The binder, an antibody Fv, covers a largely helical surface of a GIY-YIG nuclease family protein from Eubacteriales, a patch rich in arginine, lysine and tyrosine that also takes in strands and loops. All structures and binding outcomes here are computed, not measured.

Target sequence: MYYTYILRCSDNSLYTGITADINRRMSEHFSQNEKCAKYTRTHKAAKLESVWISENRATASKLEYHIKQLTKKQKENIISDKSLALLNKIIPIGNYKYSDIELNIQSK

Starting binder: VH: QVQLQQPGAELVMPGASVKLSCKASGYIFTDAFFHWVKQRPGEGLEWIGEIDPEEGKVNDNQKFKGKATLTVDKSSSTAYMQLSSLTSEDSAVYYCAREEGEDLSPYGMQYWGQGTSVTVSS VL: DIQMTQSPSSLSASLGGKVTITCKASQDIDYLLAWYQHKPGKGPRLLIHYAKNLRPGIPSRFSGSGSGRDYSFSISNLEPVDIATYYCLQLDVVQTFGAGTKLELK

The two are predicted to dock like this:
């Protein structure tokens, strides 16, 4: 399984990524350790906003690519609606399942 | 700076096995997938497979199933590929390569070794 | 199993000119494609990822485009340093190189 996710950073920006292990990856981002992304090293992660499950790395990366092409308003709509409907004519959105993963997002 | 060190050459006998090494330095070893690529003389590049050094998961080209086995050793920061049952068709340059390693997002093999020339003697 | 058809197999072009190389996938790969430059005696060099995004430090005279199954790579303002073999690589699960295009100067 692979995960495509949207993080909210402390400056209210949004970061999109993929991972095989969502709990490990969020730990890396929120702690800002040496494995976190270049972006989240300088834009502290504050909240995991959206998580989508798919079969493999390639499928997750296709969603990541198309999310990265969206405006911030469109990304906010994905977060609030918990839906990929705005991408329906671009990718087979049936390949992705919304995840109700709750994480401890306390920052230091 | 990221470096991938490979031995320059290996001379092996038909029917034997060889284990090719790729020692990484300059970055955290488990941050990115490693890949192996074959090139026979006068031919193009051929993807063999990839390995996640954190979890050991392999995706490989079915053409190399039973031929190539990908492994890693985290303690020595070394990726390995074992080639078995060697024939003259296995005589080639074998590259190891590494993705850049930010988040899996940047696809493509950014860092490359200089390659190991494997010659299967006759 | 995704096949990549890269055309042409070789090119001869003048300094300052422009060349275009194409890759066609056997199925939709949705931008999961990279372009490589390979010179003898060196490891390949990643030029473009996600079909059109230049890697840091790659000159803007290199470009990529396409969608679905059909992708193109261009070099404008050709320089002697551009003499190489060029490959596309599709990245959908099991990865596949195109056969390559040898670029020579006239």
């Amino acid at each position: 399984m692979y995960y495509t996710y949207i993080l909210r950073c402390s400056d209210n920006s949004l970061y999109t990524g993929i991972t095989a292990d969502i709990n490990r990856r969020m730990s890396e981002h929120f702690s800002q350790n040496e494995k976190c992304a270049k972006y989240t090293r300088t834009h502290k992660a504050a909240k995991l906003e959206s998580v989508w499950i798919s079969e493999n790395r390639a499928t997750a990366s296709k969603l990541e690519y198309h999310i990265k092409q969206l405006t911030k308003k469109q990304k906010e709509n994905i977060i609030s609606d918990k839906s990929l409907a705005l991408l329906n004519k671009i990718i087979p959105i049936g390949n992705y399942k919304y995840s109700d993963i709750e994480l401890n997002i306390q920052s230091k | 700076q990221v470096q991938l060190q490979q031995p320059g050459a290996e001379l092996v006998m038909p029917g034997a096995s060889v284990k090719l090494s790729c020692k990484a330095s300059g970055y955290i070893f488990t941050d990115a997938f490693f890949h192996w690529v074959k090139q026979r003389p006068g031919e193009g590049l051929e993807w063999i497979g990839e390995i996640d050094p954190e979890e050991g998961k392999v995706n490989d080209n079915q053409k190399f199933k039973g031929k190539a086995t990908l492994t890693v050793d985290k303690s020595s920061s070394t990726a390995y590929m074992q080639l078995s049952s060697l024939t003259s068709e296995d005589s080639a340059v074998y590259y190891c390569a590494r993705e850049e390693g930010e988040d899996l997002s940047p696809y493509g093999m950014q860092y490359w070794g200089q390659g190991t020339s494997v010659t299967v003697s006759s | 199993d995704i096949q990549m058809t890269q055309s042409p197999s070789s090119l001869s072009a003048s300094l300052g000119g422009k060349v275009t190389i194409t890759c066609k996938a056997s199925q939709d790969i949705d931008y999961l494609l990279a372009w490589y430059q390979h010179k003898p005696g060196k490891g390949p060099r990643l030029l473009i990822h996600y079909a059109k995004n230049l890697r840091p430090g790659i000159p803007s005279r290199f470009s990529g485009s396409g969608s679905g199954r059909d992708y193109s790579f261009s070099i404008s303002n050709l320089e002697p340093v551009d003499i190489a073999t060029y490959y596309c690589l599709q990245l959908d699960v099991v990865q596949t190189f195109g056969a390559g295009t040898k670029l020579e100067l006239k």

Numbering is sequential along each chain. Binder residues are marked heavy or light, and all others belong to the target.

Design 1, heavy p.Glu99Thr + p.Asp103Glu with light p.Tyr50Val, is predicted to be a far worse binder than the start. Originally, heavy Glu99 forms a salt bridge with Arg57, heavy Asp103 forms one with Arg25, and light Tyr50 rests against Tyr65. The variant cannot be placed reliably, so its contacts offer no explanation.

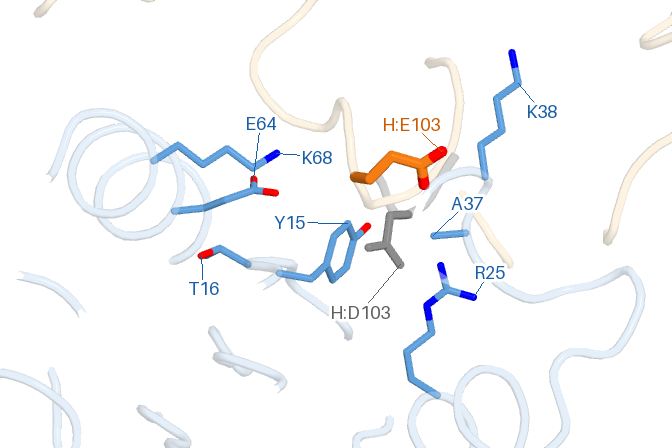
Heavy p.Asp103Glu near target Tyr15, Arg25 and Lys68, with the old side chain gray, the new one orange and target residues blue. Throughout, dashed lines are the polar contacts of just the one model drawn; the text goes by what most predictions agree on, which may be fewer bonds.

The modeled complex suggests that design 2, heavy p.Glu50Ile with light p.Lys52Arg, leaves binding about unchanged. Heavy Ile50 cannot keep the salt bridge to Arg57, and light Asp92 loses its own to Lys62. Light Arg52 gains a hydrogen bond to Tyr65, which may compensate.

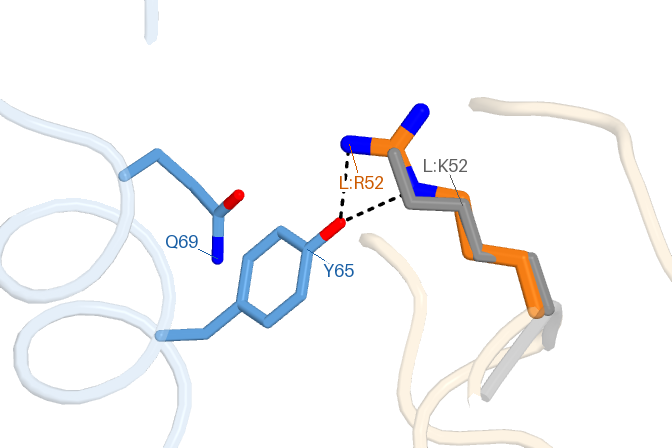
Light p.Lys52Arg near target Tyr65 and Gln69.

With design 3, heavy p.Tyr107Ser and light p.Leu91Phe, the complex is predicted to form less readily. Heavy position 107 has no stable contact before or after, and light position 91 only grazes Ala58. Light Asp30 stops packing against His66, so the cost may be indirect, through altered support for the loops.

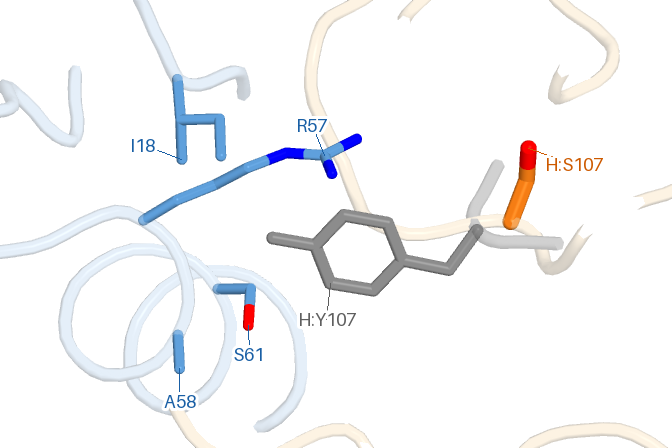
Heavy p.Tyr107Ser near target Arg57, Ala58 and Ser61.

Carrying heavy p.Ile28Thr + p.Glu55Ala, design 4 is expected to bind much like the start. Heavy Thr28 gives up most of the packing against Glu34 and Lys35. Heavy Ala55 loses a salt bridge to Arg24 but also escapes the like charge of Asp21, and these effects may cancel.

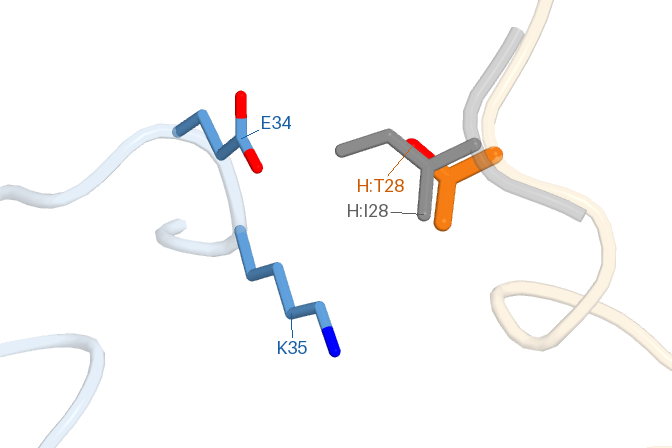
Heavy p.Ile28Thr near target Glu34 and Lys35.

Design 5, heavy p.Ile28Val + p.Glu99Asn with light p.Leu91Asp, is a far worse binder by prediction. Again there is no dependable model of the complex. Like design 1, it removes the charge of heavy Glu99 in CDR-H3, casting suspicion on the lost pairing with Arg57, though the other changes may contribute.

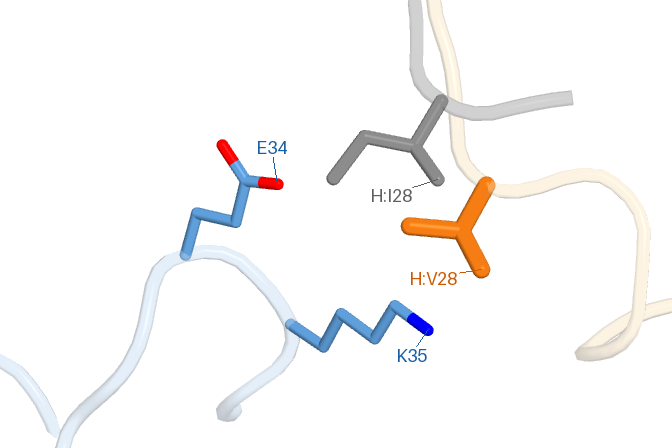
Heavy p.Ile28Val near target Glu34 and Lys35.

Modeling suggests that design 6, heavy p.Phe33Arg + p.Glu54Leu + p.Leu104Pro, loosens binding. Where heavy Phe33 lay against Arg57, arginine now brings a like charge, and the salt bridge from heavy Glu50 disappears. Heavy Leu54 cannot pair with Lys35, and heavy Pro104 loses contact with Tyr2. Any of these could be costly.

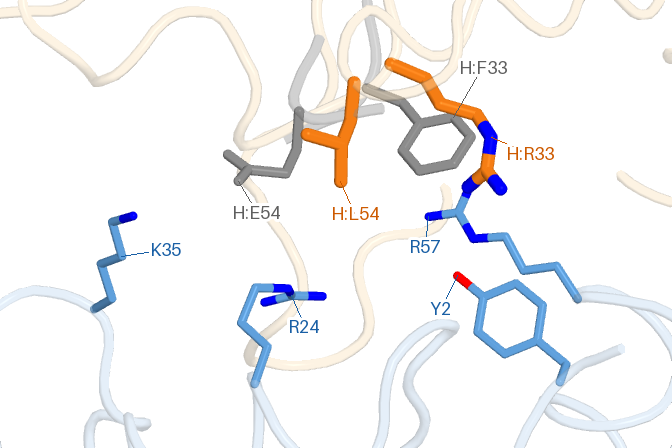
Heavy p.Phe33Arg + p.Glu54Leu near target Arg24, Lys35 and Arg57.

With heavy p.Asp31Glu + p.Asp103Glu in design 7, the complex is predicted to form about as readily as before. Heavy position 31 loses only a marginal contact with Lys35. Heavy Glu103 drops the hydrogen bonds to Tyr5 and Tyr15 but keeps the salt bridge to Arg25, so the longer acid appears tolerable.

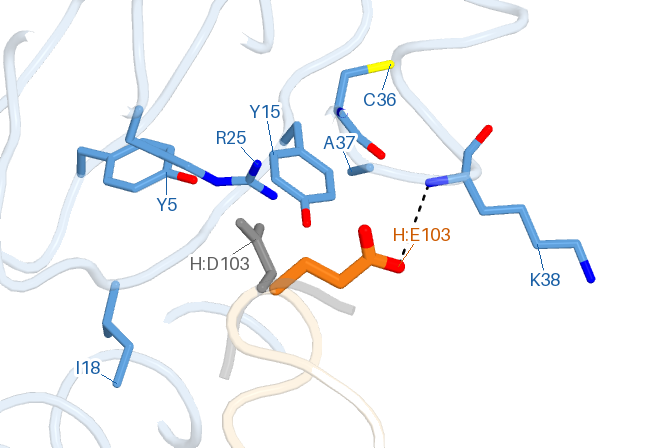
Heavy p.Asp103Glu near target Tyr5, Tyr15 and Arg25.

Carrying heavy p.Glu55Gln + p.Leu104Arg and light p.Leu91Phe, design 8 is expected to be a weaker binder. Heavy Gln55 forfeits the salt bridge to Arg24, heavy Arg104 leaves Tyr2 without finding a lasting partner, and light Phe91 stays peripheral. Shifting the binder toward positive charge plausibly suits this basic surface poorly.

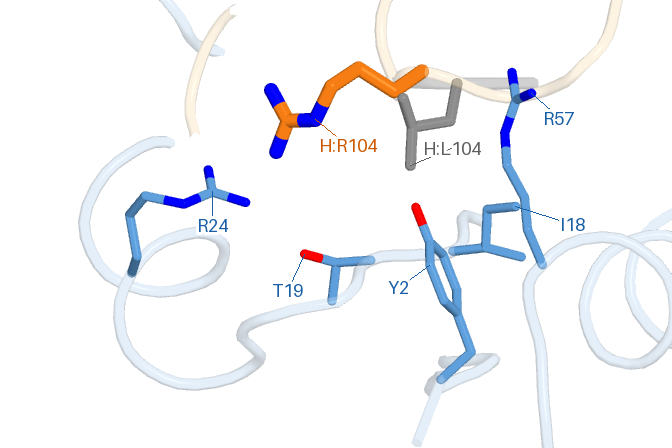
Heavy p.Leu104Arg near target Tyr2, Arg24 and Arg57.

Design 9, light p.Leu32Met + p.Leu91Gly + p.Asp92Asn, is predicted to be a worse binder. Light Met32 keeps Lys62 but loses Ala58, and light Asn92 reduces a salt bridge with Lys62 to a hydrogen bond. Glycine at light position 91 may also loosen CDR-L3. New heavy-chain contacts apparently do not make up the difference.

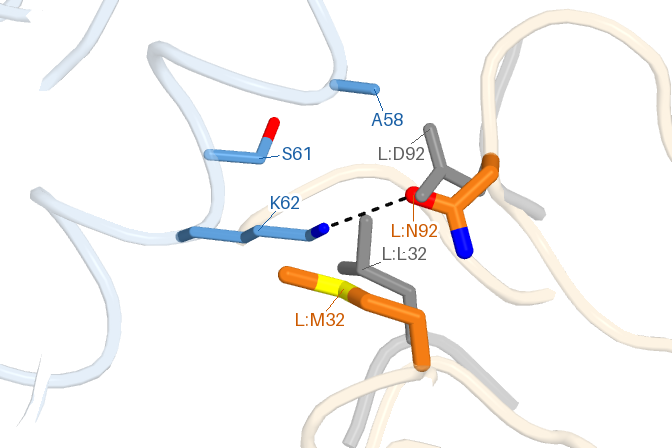
Light p.Leu32Met + p.Asp92Asn near target Ala58, Ser61 and Lys62.

The model suggests that design 10, heavy p.Asp103Glu with light p.Tyr31Phe, makes little difference to binding. This time heavy Glu103 keeps Tyr15 and loses Arg25. Light Phe31 lies against Tyr65 and His66 just as tyrosine did, implying that the hydroxyl is dispensable.

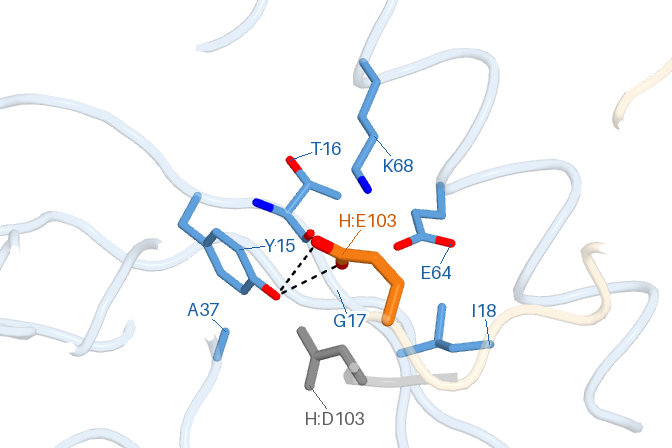
Heavy p.Asp103Glu near target Tyr15, Glu64 and Lys68.

With heavy p.Asp31Glu + p.Glu99Gln in design 11, the complex is predicted to form less readily. Heavy Glu31 gains hydrogen bonds to Thr19 and Ala20 and a salt bridge to Arg24. However, heavy Gln99 scarcely reaches Arg57, and heavy Glu54 loses Lys35. Since heavy p.Asp31Glu is tolerated in design 7, the missing charge at heavy position 99 is the likelier cause.

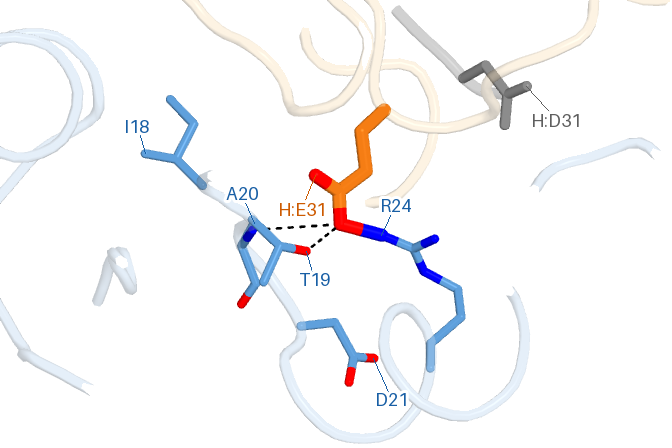
Heavy p.Asp31Glu near target Thr19, Ala20 and Arg24, with the old binder laid onto the new pose.

Carrying heavy p.Asp31Tyr + p.Leu104Tyr, design 12 is expected to be a stronger binder than the start. Heavy Tyr31 replaces a glancing contact with packing and a hydrogen bond at Glu28. Heavy Tyr104 extends from Tyr2 across Ile18, Thr19 and Ala20, and hydrogen-bonds to Arg24 and, through its backbone, Arg57. Broad rings with polar tips seem to suit this mixed surface. Both changes are carried forward in what is now the best design so far.

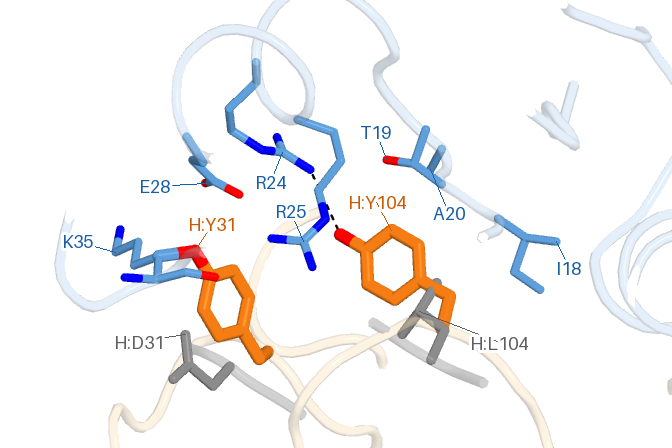
Heavy p.Asp31Tyr + p.Leu104Tyr near target Ile18, Thr19, Ala20, Arg24 and Glu28.

Design 13, heavy p.Pro106Ile with light p.Tyr31Ile, is predicted to be a better binder than design 12. Heavy Ile106 adds Ala58 to the proline's contacts with Arg57 and Ser61. It also makes a backbone hydrogen bond to Ser61, perhaps because it has the amide hydrogen that proline lacks. Light Ile31 keeps Tyr65 but loses His66. Both changes are retained.

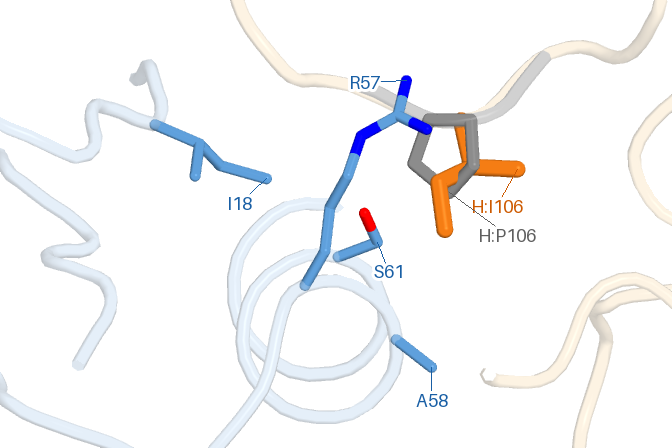
Heavy p.Pro106Ile near target Arg57, Ala58 and Ser61.

The modeled complex suggests that design 14, heavy p.Glu55Arg with light p.Leu91Phe + p.Val93Tyr, binds about as tightly as the best design so far. Heavy Arg55 trades the Arg24 salt bridge for contact with Ala20, light Tyr93 loses Asn56, and light Phe91 remains marginal. Heavy position 55 thus tolerates even charge reversal, so its salt bridge seems a poor explanation for design 8.

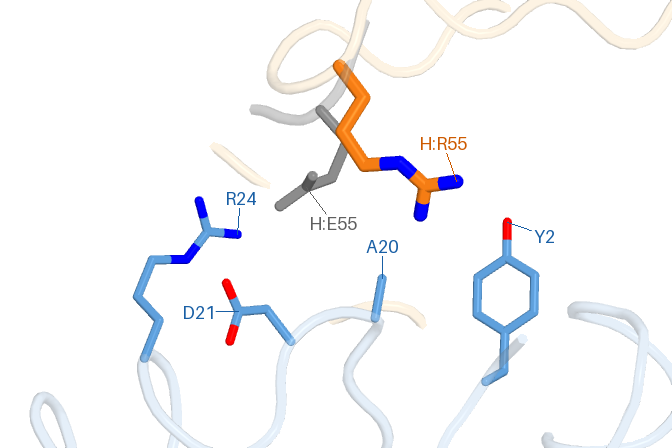
Heavy p.Glu55Arg near target Ala20, Asp21 and Arg24.

With light p.Asp30Glu + p.Leu32Phe + p.Tyr50Ile in design 15, the complex is predicted to form more readily than with design 13. The longer light Glu30 leaves His66, forms a salt bridge with Lys62 and touches Pro92. Light Phe32 exchanges Ala58 for Ser61 and Tyr65 while keeping Lys62, plausibly covering the helix better. Light Ile50 maintains contact with Tyr65. Elsewhere, heavy Tyr31 shifts to Cys36 and Arg41, and heavy Tyr107 hydrogen-bonds to Glu64. All three changes are carried forward.

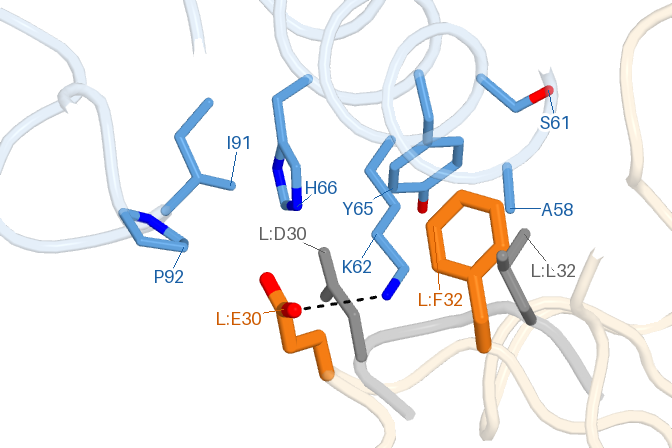
Light p.Asp30Glu + p.Leu32Phe near target Ser61, Lys62, Tyr65 and Pro92.

Carrying heavy p.Ile106Pro and light p.Phe32Leu, design 16 is expected to be a far weaker binder than the best design so far. Heavy Pro106 loses Ala58 and the backbone hydrogen bond to Ser61, while light Leu32 keeps only Lys62. Both reversions thin the contact with the same stretch of helix, which may explain the size of the drop.

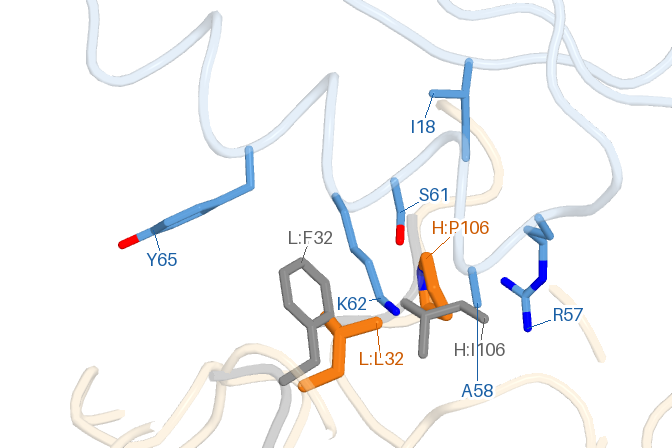
Heavy p.Ile106Pro and light p.Phe32Leu near target Ala58, Ser61, Lys62 and Tyr65.

Design 17, heavy p.Tyr104Leu with light p.Ile29Met, is predicted to be roughly neutral. In design 15, heavy Tyr104 is left with a backbone hydrogen bond to Arg57, which leucine preserves. Light position 29 only brushes Lys62 either way. Whatever the ring contributes in design 12, it appears dispensable here.

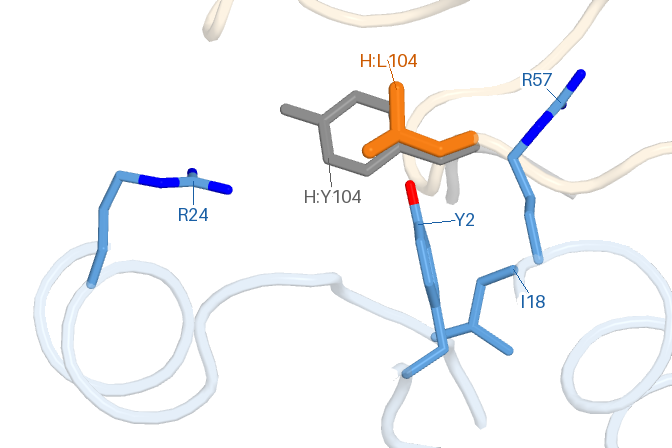
Heavy p.Tyr104Leu near target Tyr2, Ile18 and Arg57.

Modeling suggests that design 18, heavy p.Asp103Glu with light p.Phe32Leu, loosens binding relative to design 15. Heavy Glu103 swaps a salt bridge with Lys68 for one with Arg25 and moves clear of Glu64. Light Leu32 regains Ala58 but loses Ser61 and Tyr65. Because the longer acid is tolerated in designs 7 and 10, loss of the ring is the more likely cause.

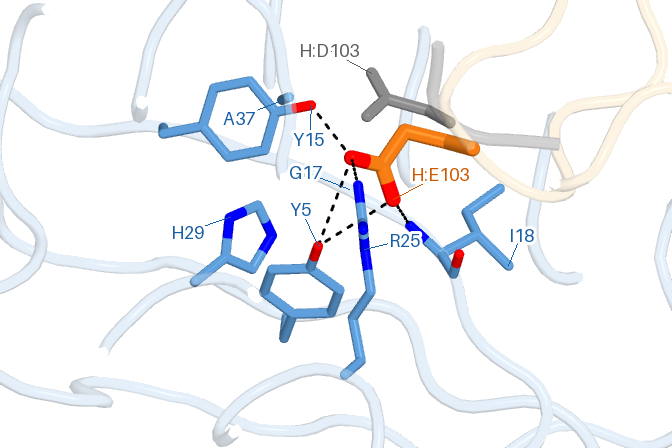
Heavy p.Asp103Glu near target Tyr5, Tyr15, Ile18 and Arg25.

The best design overall is design 15, with a confidently modeled interface and far better predicted binding than the start. It carries heavy p.Asp31Tyr + p.Leu104Tyr + p.Pro106Ile and light p.Asp30Glu + p.Tyr31Ile + p.Leu32Phe + p.Tyr50Ile.

Final binder: VH: QVQLQQPGAELVMPGASVKLSCKASGYIFTYAFFHWVKQRPGEGLEWIGEIDPEEGKVNDNQKFKGKATLTVDKSSSTAYMQLSSLTSEDSAVYYCAREEGEDYSIYGMQYWGQGTSVTVSS VL: DIQMTQSPSSLSASLGGKVTITCKASQDIEIFLAWYQHKPGKGPRLLIHIAKNLRPGIPSRFSGSGSGRDYSFSISNLEPVDIATYYCLQLDVVQTFGAGTKLELK

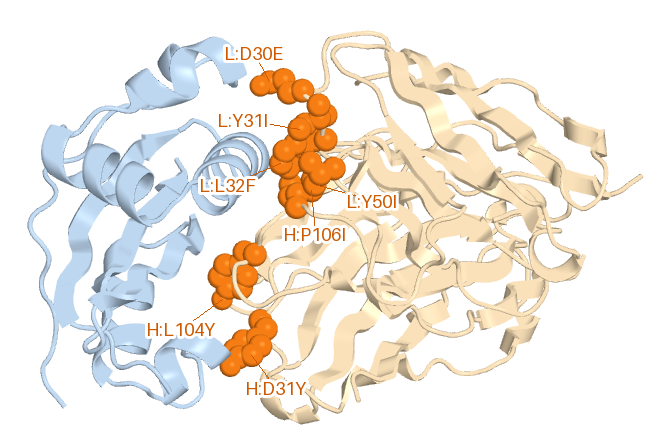
The whole final complex, with the target pale blue, the binder pale orange and side chains that differ from the start as orange spheres.

The predictions favor a binder that pairs acids with this target's basic residues and covers the helix from Arg57 to Tyr65 with nonpolar side chains. Since no change is tested alone, each assignment is an inference. The best-supported choices are glutamate at heavy position 99 for Arg57, isoleucine at heavy 106 for Ala58 and Ser61, and phenylalanine at light 32 for Ser61, Lys62 and Tyr65. Tyrosine at heavy 31 and glutamate at light 30, facing Lys62, also accompany predicted gains. Heavy 103 accepts either acid, heavy 104 tyrosine or leucine, and heavy 55 varied side chains. The predictions argue against neutralizing heavy Glu99, placing arginine at heavy 33 or 104, putting proline at heavy 104 or 106, and shrinking light Phe32.